Client: What is the target, and where is the site?

Consultant: It is a carboxypeptidase-like regulatory domain-containing protein from Algoriphagus, possibly just one domain of it. The modelled site spans several strands and neighbouring loops.

Client: The target sequence is: MDKPTATPIVRGQIINKDASPIIGATVIVEGTTTGTVSDANGFFELDLSLFTKKGVTLMLHYIGKETKSVDLKIIDLPKSLGQIKLKDALLK

The starting antibody Fv, numbered sequentially along each chain, is: VH: EVKLVESGGGLVQPGGSLRLACATSGFTFSKYLMSWVRQPPGKALEWLGFIRSKKHGETTEYSASVKGRFTISRDNSQSSLYLQMNTLRAEDSATYYCAREEGGGLQLLDYWGQGTLVTVSA VL: DIVMTQSPSSLAVSAGEKVTMNCKSSQSLTGSDGKLTFLAWYQQKPGQSPKLLIYWASTRQSGVPDRFTGSGSGTDFALTISSVQAEDLAVYYCKQLQYPPTFGGGTKLEIK

Predicted starting complex, target first:
């Protein structure tokens, strides 16, 4: 199923350790302003059709949480990352 | 040239309703997350909410100060953004701006309209 | 919500002088990996709508003169104007770029 009509979208659900959703988490393609914000149920989707490079790195960010990075290959899209837990950031 | 123009402001009594419009041109409106921001006279800016692009389901998010009273909507065929304001209070008196979000929700408001004044008074 | 505090609330300088204004956040705006800082600066001239000047704390928006410099990370940020010009008369707002976004109270810059 390698038809060229598939849109290169990445999806996921951003959650706390207790599985509650994180609304308003930022998902950014590193080095760009391309991104989105998770919805009330923690879901996001991001269209990567503007990227012709072999891969991109997503940064998942929320206040008080460790920022998480996910490497993606464009050829593997569309793809669901499933549930993505963000850990609390450690204070020093 | 990216252009945003707000309209529909005016004088309204407490408890009343008002509908603001934001007409846009110079960009593909349906691809952008759009925000409303207000500024009471002589005071700081306050973010009110946004509506996601067509591709992201046009879902809305609101600040606590207006949630339940204000509704953001869009008409992609008319390249227009709307703010329905219900149960208006004196503290809602402000200039209301529409603004375009660079990057689909990264809170970077790169283009703003000129604003429309809403005055809520008895 | 993240509270943004700006100082001073107002200042007046002569044209050509260097100006620094400050913004402090109630929580760190820098991601745990240190790569991005979620802060922007807006300029609002009298009678006009705000204009984006700086994002990611230090990146100038297209068309913004290089006399405007943003700096800082974590919770402490500054906007510096290296040689103030008459057209820089404005209120300057910092804004944190996370959900829900919040603005500072502004710093009013006047030119003597």
């Amino acid at each position: 199923m390698d038809k060229p009509t598939a849109t290169p979208i990445v999806r996921g659900q951003i959650i706390n350790k207790d599985a509650s959703p994180i609304i308003g988490a930022t998902v950014i393609v590193e080095g760009t302003t391309t991104g989105t914000v998770s919805d009330a149920n923690g879901f996001f989707e991001l269209d990567l059709s503007l990227f012709t490079k072999k891969g991109v790195t997503l940064m998942l960010h929320y206040i008080g949480k460790e920022t998480k990075s996910v490497d993606l290959k464009i050829i593997d899209l569309p793809k669901s990352l499933g549930q993505i837990k963000l850990k609390d950031a450690l204070l020093k | 040239e990216v252009k945003l123009v707000e309209s529909g402001g005016g004088l309204v009594q407490p408890g009343g309703s008002l509908r603001l419009a934001c007409a846009t041109s110079g960009f593909t409106f349906s691809k952008y997350l759009m925000s409303w921001v207000r500024q009471p006279p002589g005071k700081a800016l306050e973010w009110l909410g946004f509506i996601r692009s067509k591709k992201h389901g046009e879902t809305t998010e609101y600040s606590a100060s207006v949630k339940g009273r204000f509704t953001i909507s869009r008409d992609n065929s008319q390249s227009s953004l709307y703010l329905q304001m219900n149960t208006l209070r004196a503290e809602d008196s402000a200039t209301y701006y529409c603004a375009r979000e660079e990057g689909g929700g990264l809170q970077l408001l790169d283009y703003w309209g000129q604003g429309t004044l809403v005055t809520v008074s008895a | 919500d993240i509270v943004m505090t700006q100082s001073p609330s107002s200042l007046a300088v002569s044209a050509g002088e260097k100006v620094t204004m400050n913004c402090k956040s109630s929580q760190s705006l820098t991601g745990s990996d240190g790569k991005l800082t979620f802060l922007a600066w807006y300029q609002q001239k009298p009678g006009q709508s705000p204009k984006l000047l700086i994002y990611w704390a230090s990146t100038r928006q297209s068309g913004v003169p290089d006399r405007f410099t943003g700096s800082g990370s974590g919770t402490d940020f500054a906007l510096t104007i290296s040689s103030v010009q008459a057209e820089d008369l404005a209120v300057y707002y910092c804004k944190q770029l996370q959900y829900p976004p919040t603005f500072g109270g502004g710093t009013k810059l006047e030119i003597k």

Consultant: Every structure and effect I describe comes from computer prediction, not measurement. Each variant is compared with the working design, the best so far.

Client: Take VH p.Gly103Pro + VL p.Ser32Glu + VL p.Gln98Gly. On the target, these positions hydrogen-bond to Gly35, Thr67, and His61 and Ile63, respectively. Tighter, looser or the same?

Consultant: Much looser, by prediction, with no reliable pose. Proline lacks a backbone NH and glycine lacks glutamine's amide, so lost hydrogen bonds may be responsible.

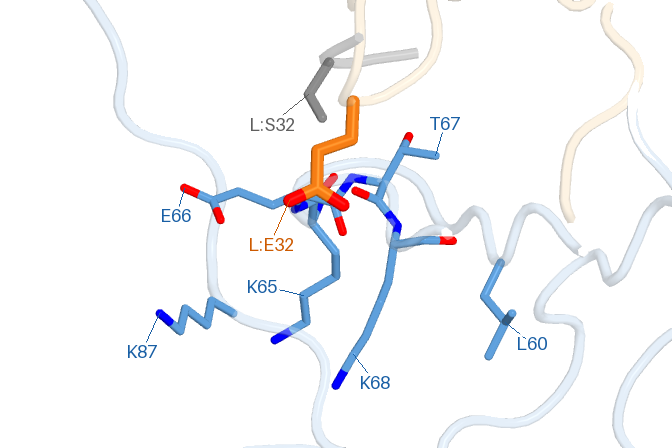
VL p.Ser32Glu is overlaid on the earlier pose near target Glu66 and Thr67, with the old side chain gray, the new orange and target residues blue. Throughout, dashed lines are the polar contacts of just the one model drawn; the text follows the consensus of the predictions, so the two can differ.

Client: In VH p.Leu106Asn + VL p.Tyr99Ser, the leucine rests against target Ile28 and Thr33, the tyrosine against Ile23 and Gly24. Beneficial, detrimental or neutral?

Consultant: Strongly detrimental in the model, which cannot place the antibody convincingly. Small polar groups probably cover those isoleucines poorly.

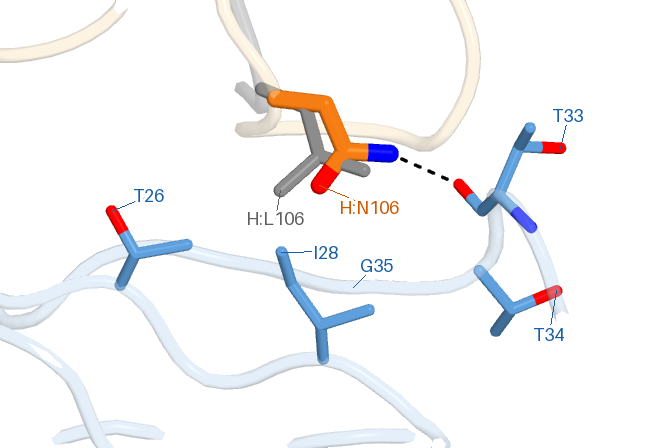
VH p.Asn106, from p.Leu106Asn, is shown with target Ile28 and Thr33.

Client: Say we make VL p.Lys35Ser + VL p.Phe38Leu. The lysine forms a salt bridge with target Glu30 and touches Met59; the phenylalanine meets His61. Gain, loss or no real change?

Consultant: A large predicted loss, leaving the pose uncertain. Removing the charge pair, the aromatic ring or both could explain it.

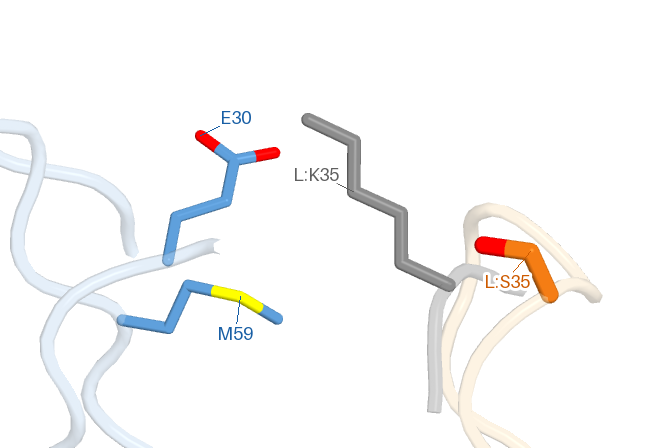
VL p.Lys35Ser is overlaid on the earlier pose near target Glu30 and Met59.

Client: What is the verdict on VH p.Lys55Asn + VL p.Gly31Ser + VL p.Leu36Asn? The lysine pairs with target Asp47, the glycine grazes His61 and Thr67, and the leucine contacts Met59.

Consultant: Predicted tighter, and this becomes the working design. VH Asn55 hydrogen-bonds to target Asp47, while the replaced VL positions keep their partners. VH His56 moves its hydrogen bond from the target's Glu45 backbone to Asp47's, and VH Gly105 gains a backbone bond to target Gly35. Some packing on target Ile23 and Met59 goes. The heavy-chain loops may fit better, though no single replacement can be credited.

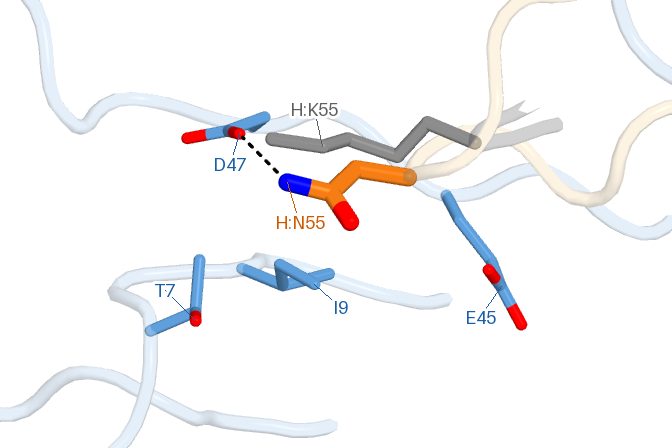
VH p.Lys55Asn is shown with target Glu45 and Asp47.

Client: How would you label VH p.Gly103Ser + VL p.Tyr99Val? The glycine bonds to the target's Gly35 backbone, and the tyrosine now covers Ile23, Gly24 and Val37.

Consultant: Markedly detrimental, as computed. The serine bonds to the target's Thr33 backbone instead, and the valine reaches only Gly24. VH Gly105 also loses its Gly35 bond. Apparently the new contacts cannot make up for the backbone pairing and the ring's coverage.

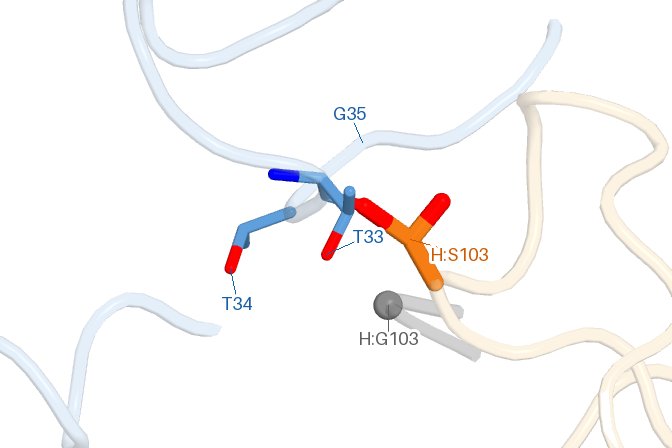
VH p.Gly103Ser is shown with target Thr33 and Gly35.

Client: Suppose we introduce VH p.Gly57Ser + VH p.Gly105Arg. The first glycine brushes target Glu45; the second bonds to Gly35. Gain or loss?

Consultant: A large modelled loss. Ser57 has no lasting contact, Arg105 hydrogen-bonds to target Thr33, and VH Gly104 takes up bonding to Gly35. VH Asn55 lets go of target Asp47. Added side chains may be shifting both loops.

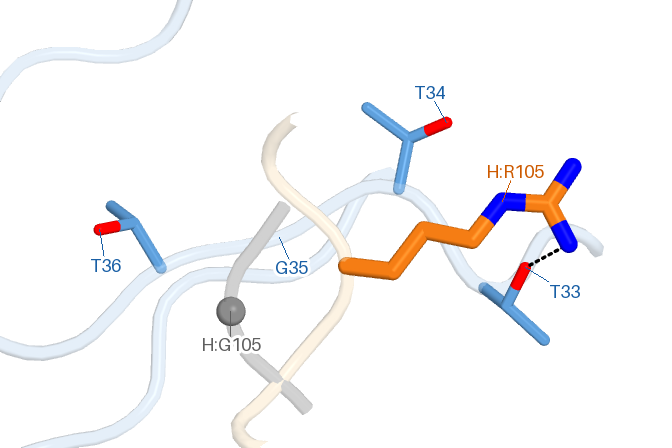
VH p.Gly105Arg is shown with target Thr33 and Gly35.

Client: Consider VH p.His56Asn + VL p.Leu97Ala. The histidine lies against target Leu46 and Asp47, bonding to the latter's backbone; the leucine has no regular partner. Tighter or looser?

Consultant: Far looser is the prediction, without a dependable pose. Asparagine may not fill the ring's place, or the leucine may support its own loop.

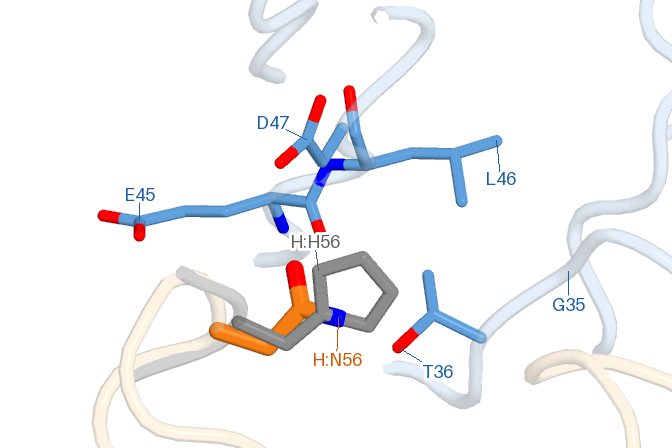
VH p.His56Asn is overlaid on the earlier pose near target Leu46 and Asp47.

Client: Which label suits VH p.Gly105His + VL p.Tyr99Asn? Here the glycine pairs with target Gly35, and the tyrosine spans Ile23, Gly24 and Val37.

Consultant: Severely detrimental, by prediction, and the binding geometry is unresolved. Histidine may crowd the backbone pairing, while asparagine offers little nonpolar surface.

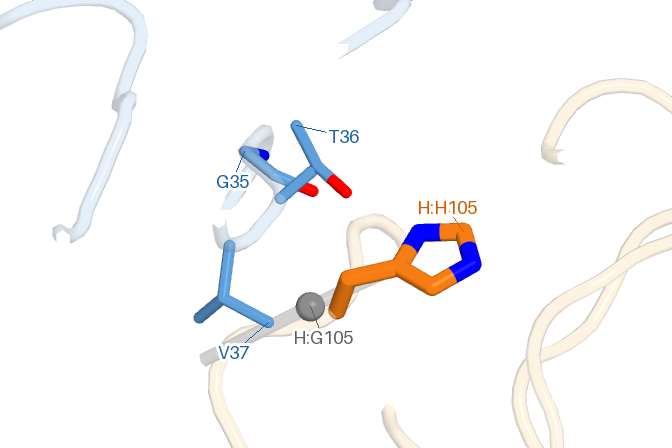
VH p.Gly105His is shown with target Gly35, Thr36 and Val37.

Client: Say we build VH p.Arg52Tyr + VH p.Gly105Thr. The arginine hydrogen-bonds to the target backbone at Val37 and Ser38, the glycine at Gly35. Any change?

Consultant: A predicted loss, though a more moderate one. Tyrosine keeps those bonds and touches target Val37 and Asp39. Threonine contacts Gly35 without the backbone bond, and VH Asn55 loses target Asp47. Those missing bonds plausibly outweigh new VH His56 contacts with target Asp39 and Phe44.

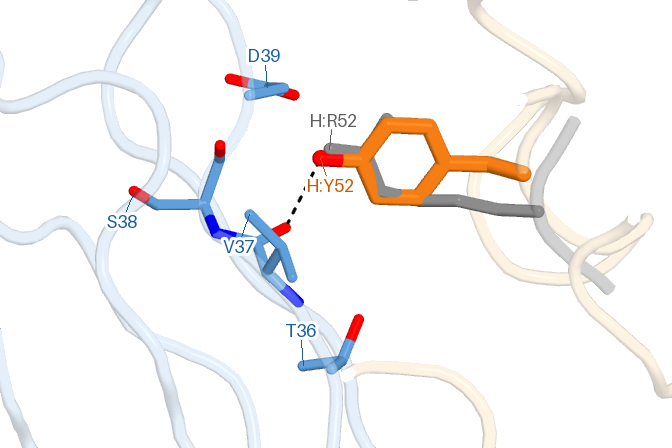
VH p.Arg52Tyr is shown with target Val37, Ser38 and Asp39.

Client: Your verdict on VH p.Glu102Leu + VH p.Leu106Val? The glutamate only skims target Thr33, while the leucine sits against Ile28 and Thr33.

Consultant: Expected to be much looser, with no trustworthy placement. Valine is still hydrophobic but may be too short for Ile28; replacing the glutamate could also disturb the loop.

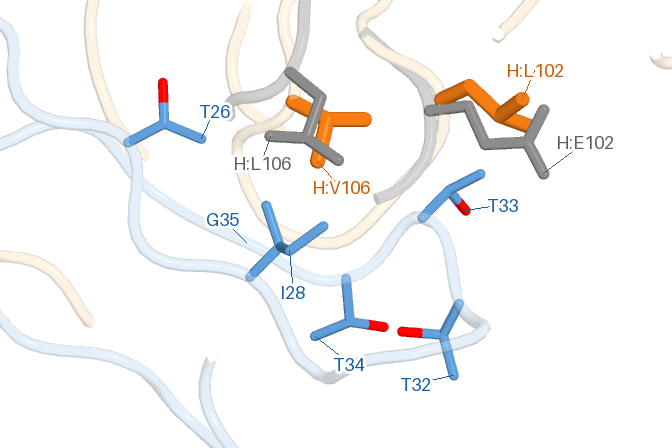
VH p.Glu102Leu + VH p.Leu106Val are overlaid on the earlier pose near target Ile28 and Thr33.

Client: In VH p.Asn55Leu + VL p.Phe38Asp, the asparagine bonds to target Asp47, and the phenylalanine covers Thr26, Met59 and His61. Beneficial or detrimental?

Consultant: Heavily detrimental in the prediction, which settles on no clear pose. Leucine's side chain cannot hydrogen-bond to Asp47, and aspartate would put charge where a nonpolar ring sits.

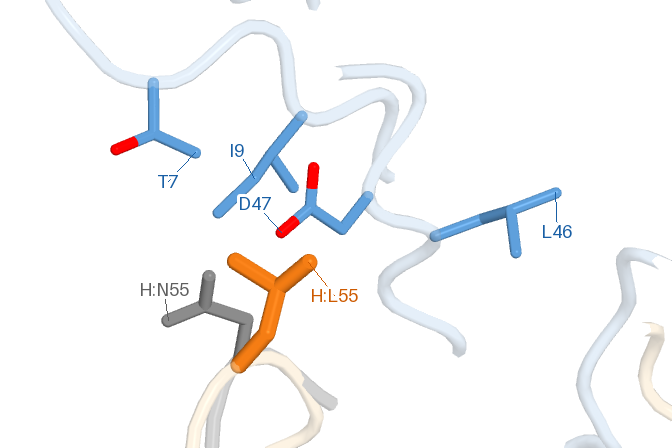
VH p.Asn55Leu is overlaid on the earlier pose near target Ile9 and Asp47.

Client: Suppose we make VL p.Phe38Trp + VL p.Tyr99Ala. The first ring meets target Thr26, Met59 and His61, the second Ile23, Gly24 and Val37. Gain or loss?

Consultant: A steep computed loss, with the pose in doubt. Tryptophan may be too bulky, but shrinking the tyrosine to alanine could be enough by itself.

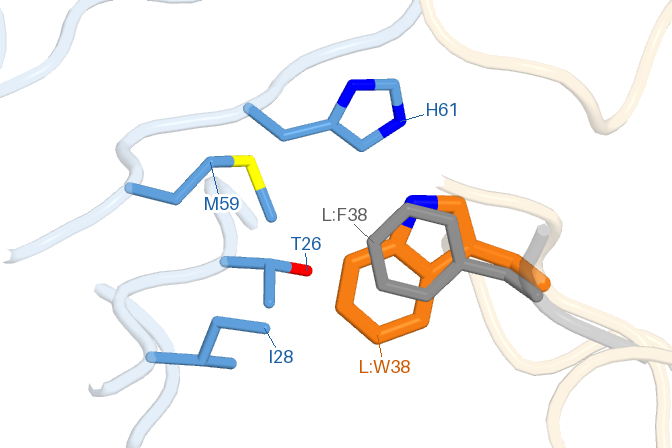
VL p.Phe38Trp is overlaid on the earlier pose near target Thr26, Met59 and His61.

Client: What about VH p.Glu58Gly + VL p.Asp33Asn? The glutamate has no persistent target contact, and the aspartate touches target Thr67. Tighter or looser?

Consultant: Tighter, as modelled, so both enter the working design. The glycine makes no steady contact, the asparagine stays against Thr67, and VH His56 adds target Thr36. Shedding negative charge might help near the target's acidic residues, but the contacts explain little.

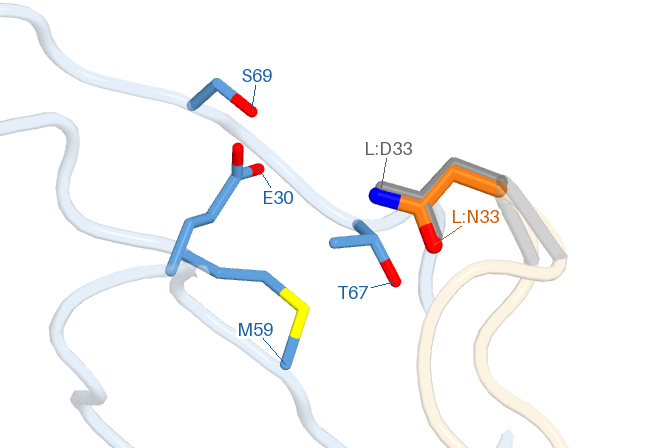
VL p.Asp33Asn is shown with target Glu30, Met59 and Thr67.

Client: Label VH p.Thr59Lys + VH p.Glu102Gln + VL p.Tyr55Leu. The threonine grazes target Asp39, the glutamate grazes Thr33, and the framework tyrosine rests on Thr33.

Consultant: Predicted strongly detrimental, with no credible pose. Losing the ring beside Thr33 is one candidate cause, but the three effects cannot be separated.

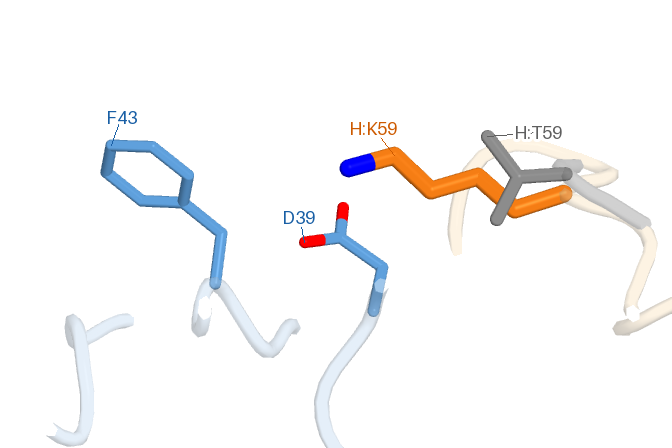
VH p.Thr59Lys is overlaid on the earlier pose near target Asp39 and Phe43.

Client: Say we introduce VH p.Glu101Ala + VL p.Ser31Asp. The glutamate has no stable target partner, and the serine now lies against target His61. Gain or loss?

Consultant: A predicted gain, and both are carried forward. The alanine stays clear of the target, and the aspartate only brushes Met59, His61 and Thr67. VH Asn55 loses target Ile9, and VL Ser32 and Asn33 give up some contact with Thr67. The contacts do not account for the improvement.

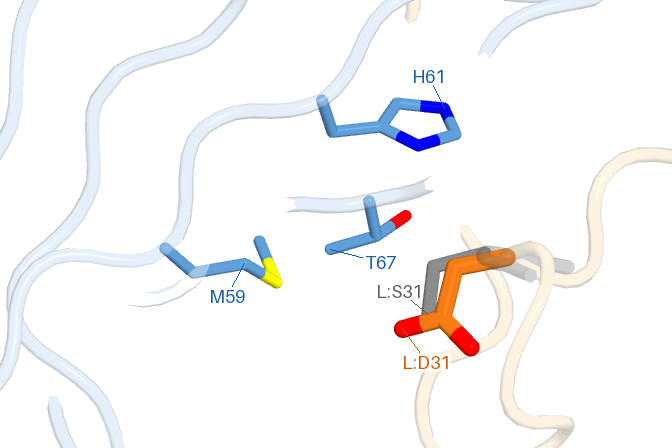
VL p.Ser31Asp is shown with target Met59, His61 and Thr67.

Client: Which design is best overall?

Consultant: That one, predicted to bind far better than the start, with a confidently modelled interface. It carries VH p.Lys55Asn + p.Glu58Gly + p.Glu101Ala and VL p.Gly31Asp + p.Asp33Asn + p.Leu36Asn.

Its sequence is: VH: EVKLVESGGGLVQPGGSLRLACATSGFTFSKYLMSWVRQPPGKALEWLGFIRSKNHGGTTEYSASVKGRFTISRDNSQSSLYLQMNTLRAEDSATYYCARAEGGGLQLLDYWGQGTLVTVSA VL: DIVMTQSPSSLAVSAGEKVTMNCKSSQSLTDSNGKNTFLAWYQQKPGQSPKLLIYWASTRQSGVPDRFTGSGSGTDFALTISSVQAEDLAVYYCKQLQYPPTFGGGTKLEIK

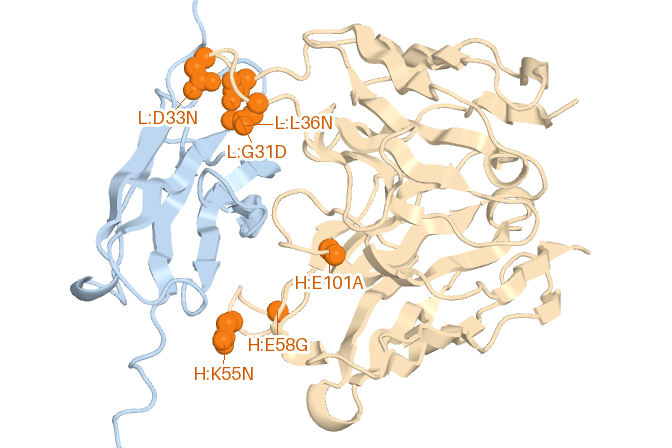
The final complex shows the target in pale blue, the binder in pale orange and side chains differing from the start as orange spheres.

Client: So what does this target want from a binder?

Consultant: The predictions favor hydrogen bonds to its exposed backbone: glycines at VH 103 and 105 for target Gly35, VH Arg52 for Val37 and Ser38, and VH His56 for Asp47, whose other partner is the polar VH Asn55. VL Ser32 bonds to the target's Thr67 backbone, and VL Gln98 to His61.

They also favor well-sized nonpolar cover: VH Leu106 and VL Trp56 on target Ile28, VL Phe38 over Thr26, Met59 and His61, VL Tyr55 on Thr33, and VL Tyr99 across Ile23, Gly24 and Val37.

They argue against adding side chains at those glycines, shrinking VL Tyr99 or VH Leu106, or swapping VL Phe38. Since replacements always come in groups, each position's role remains an inference.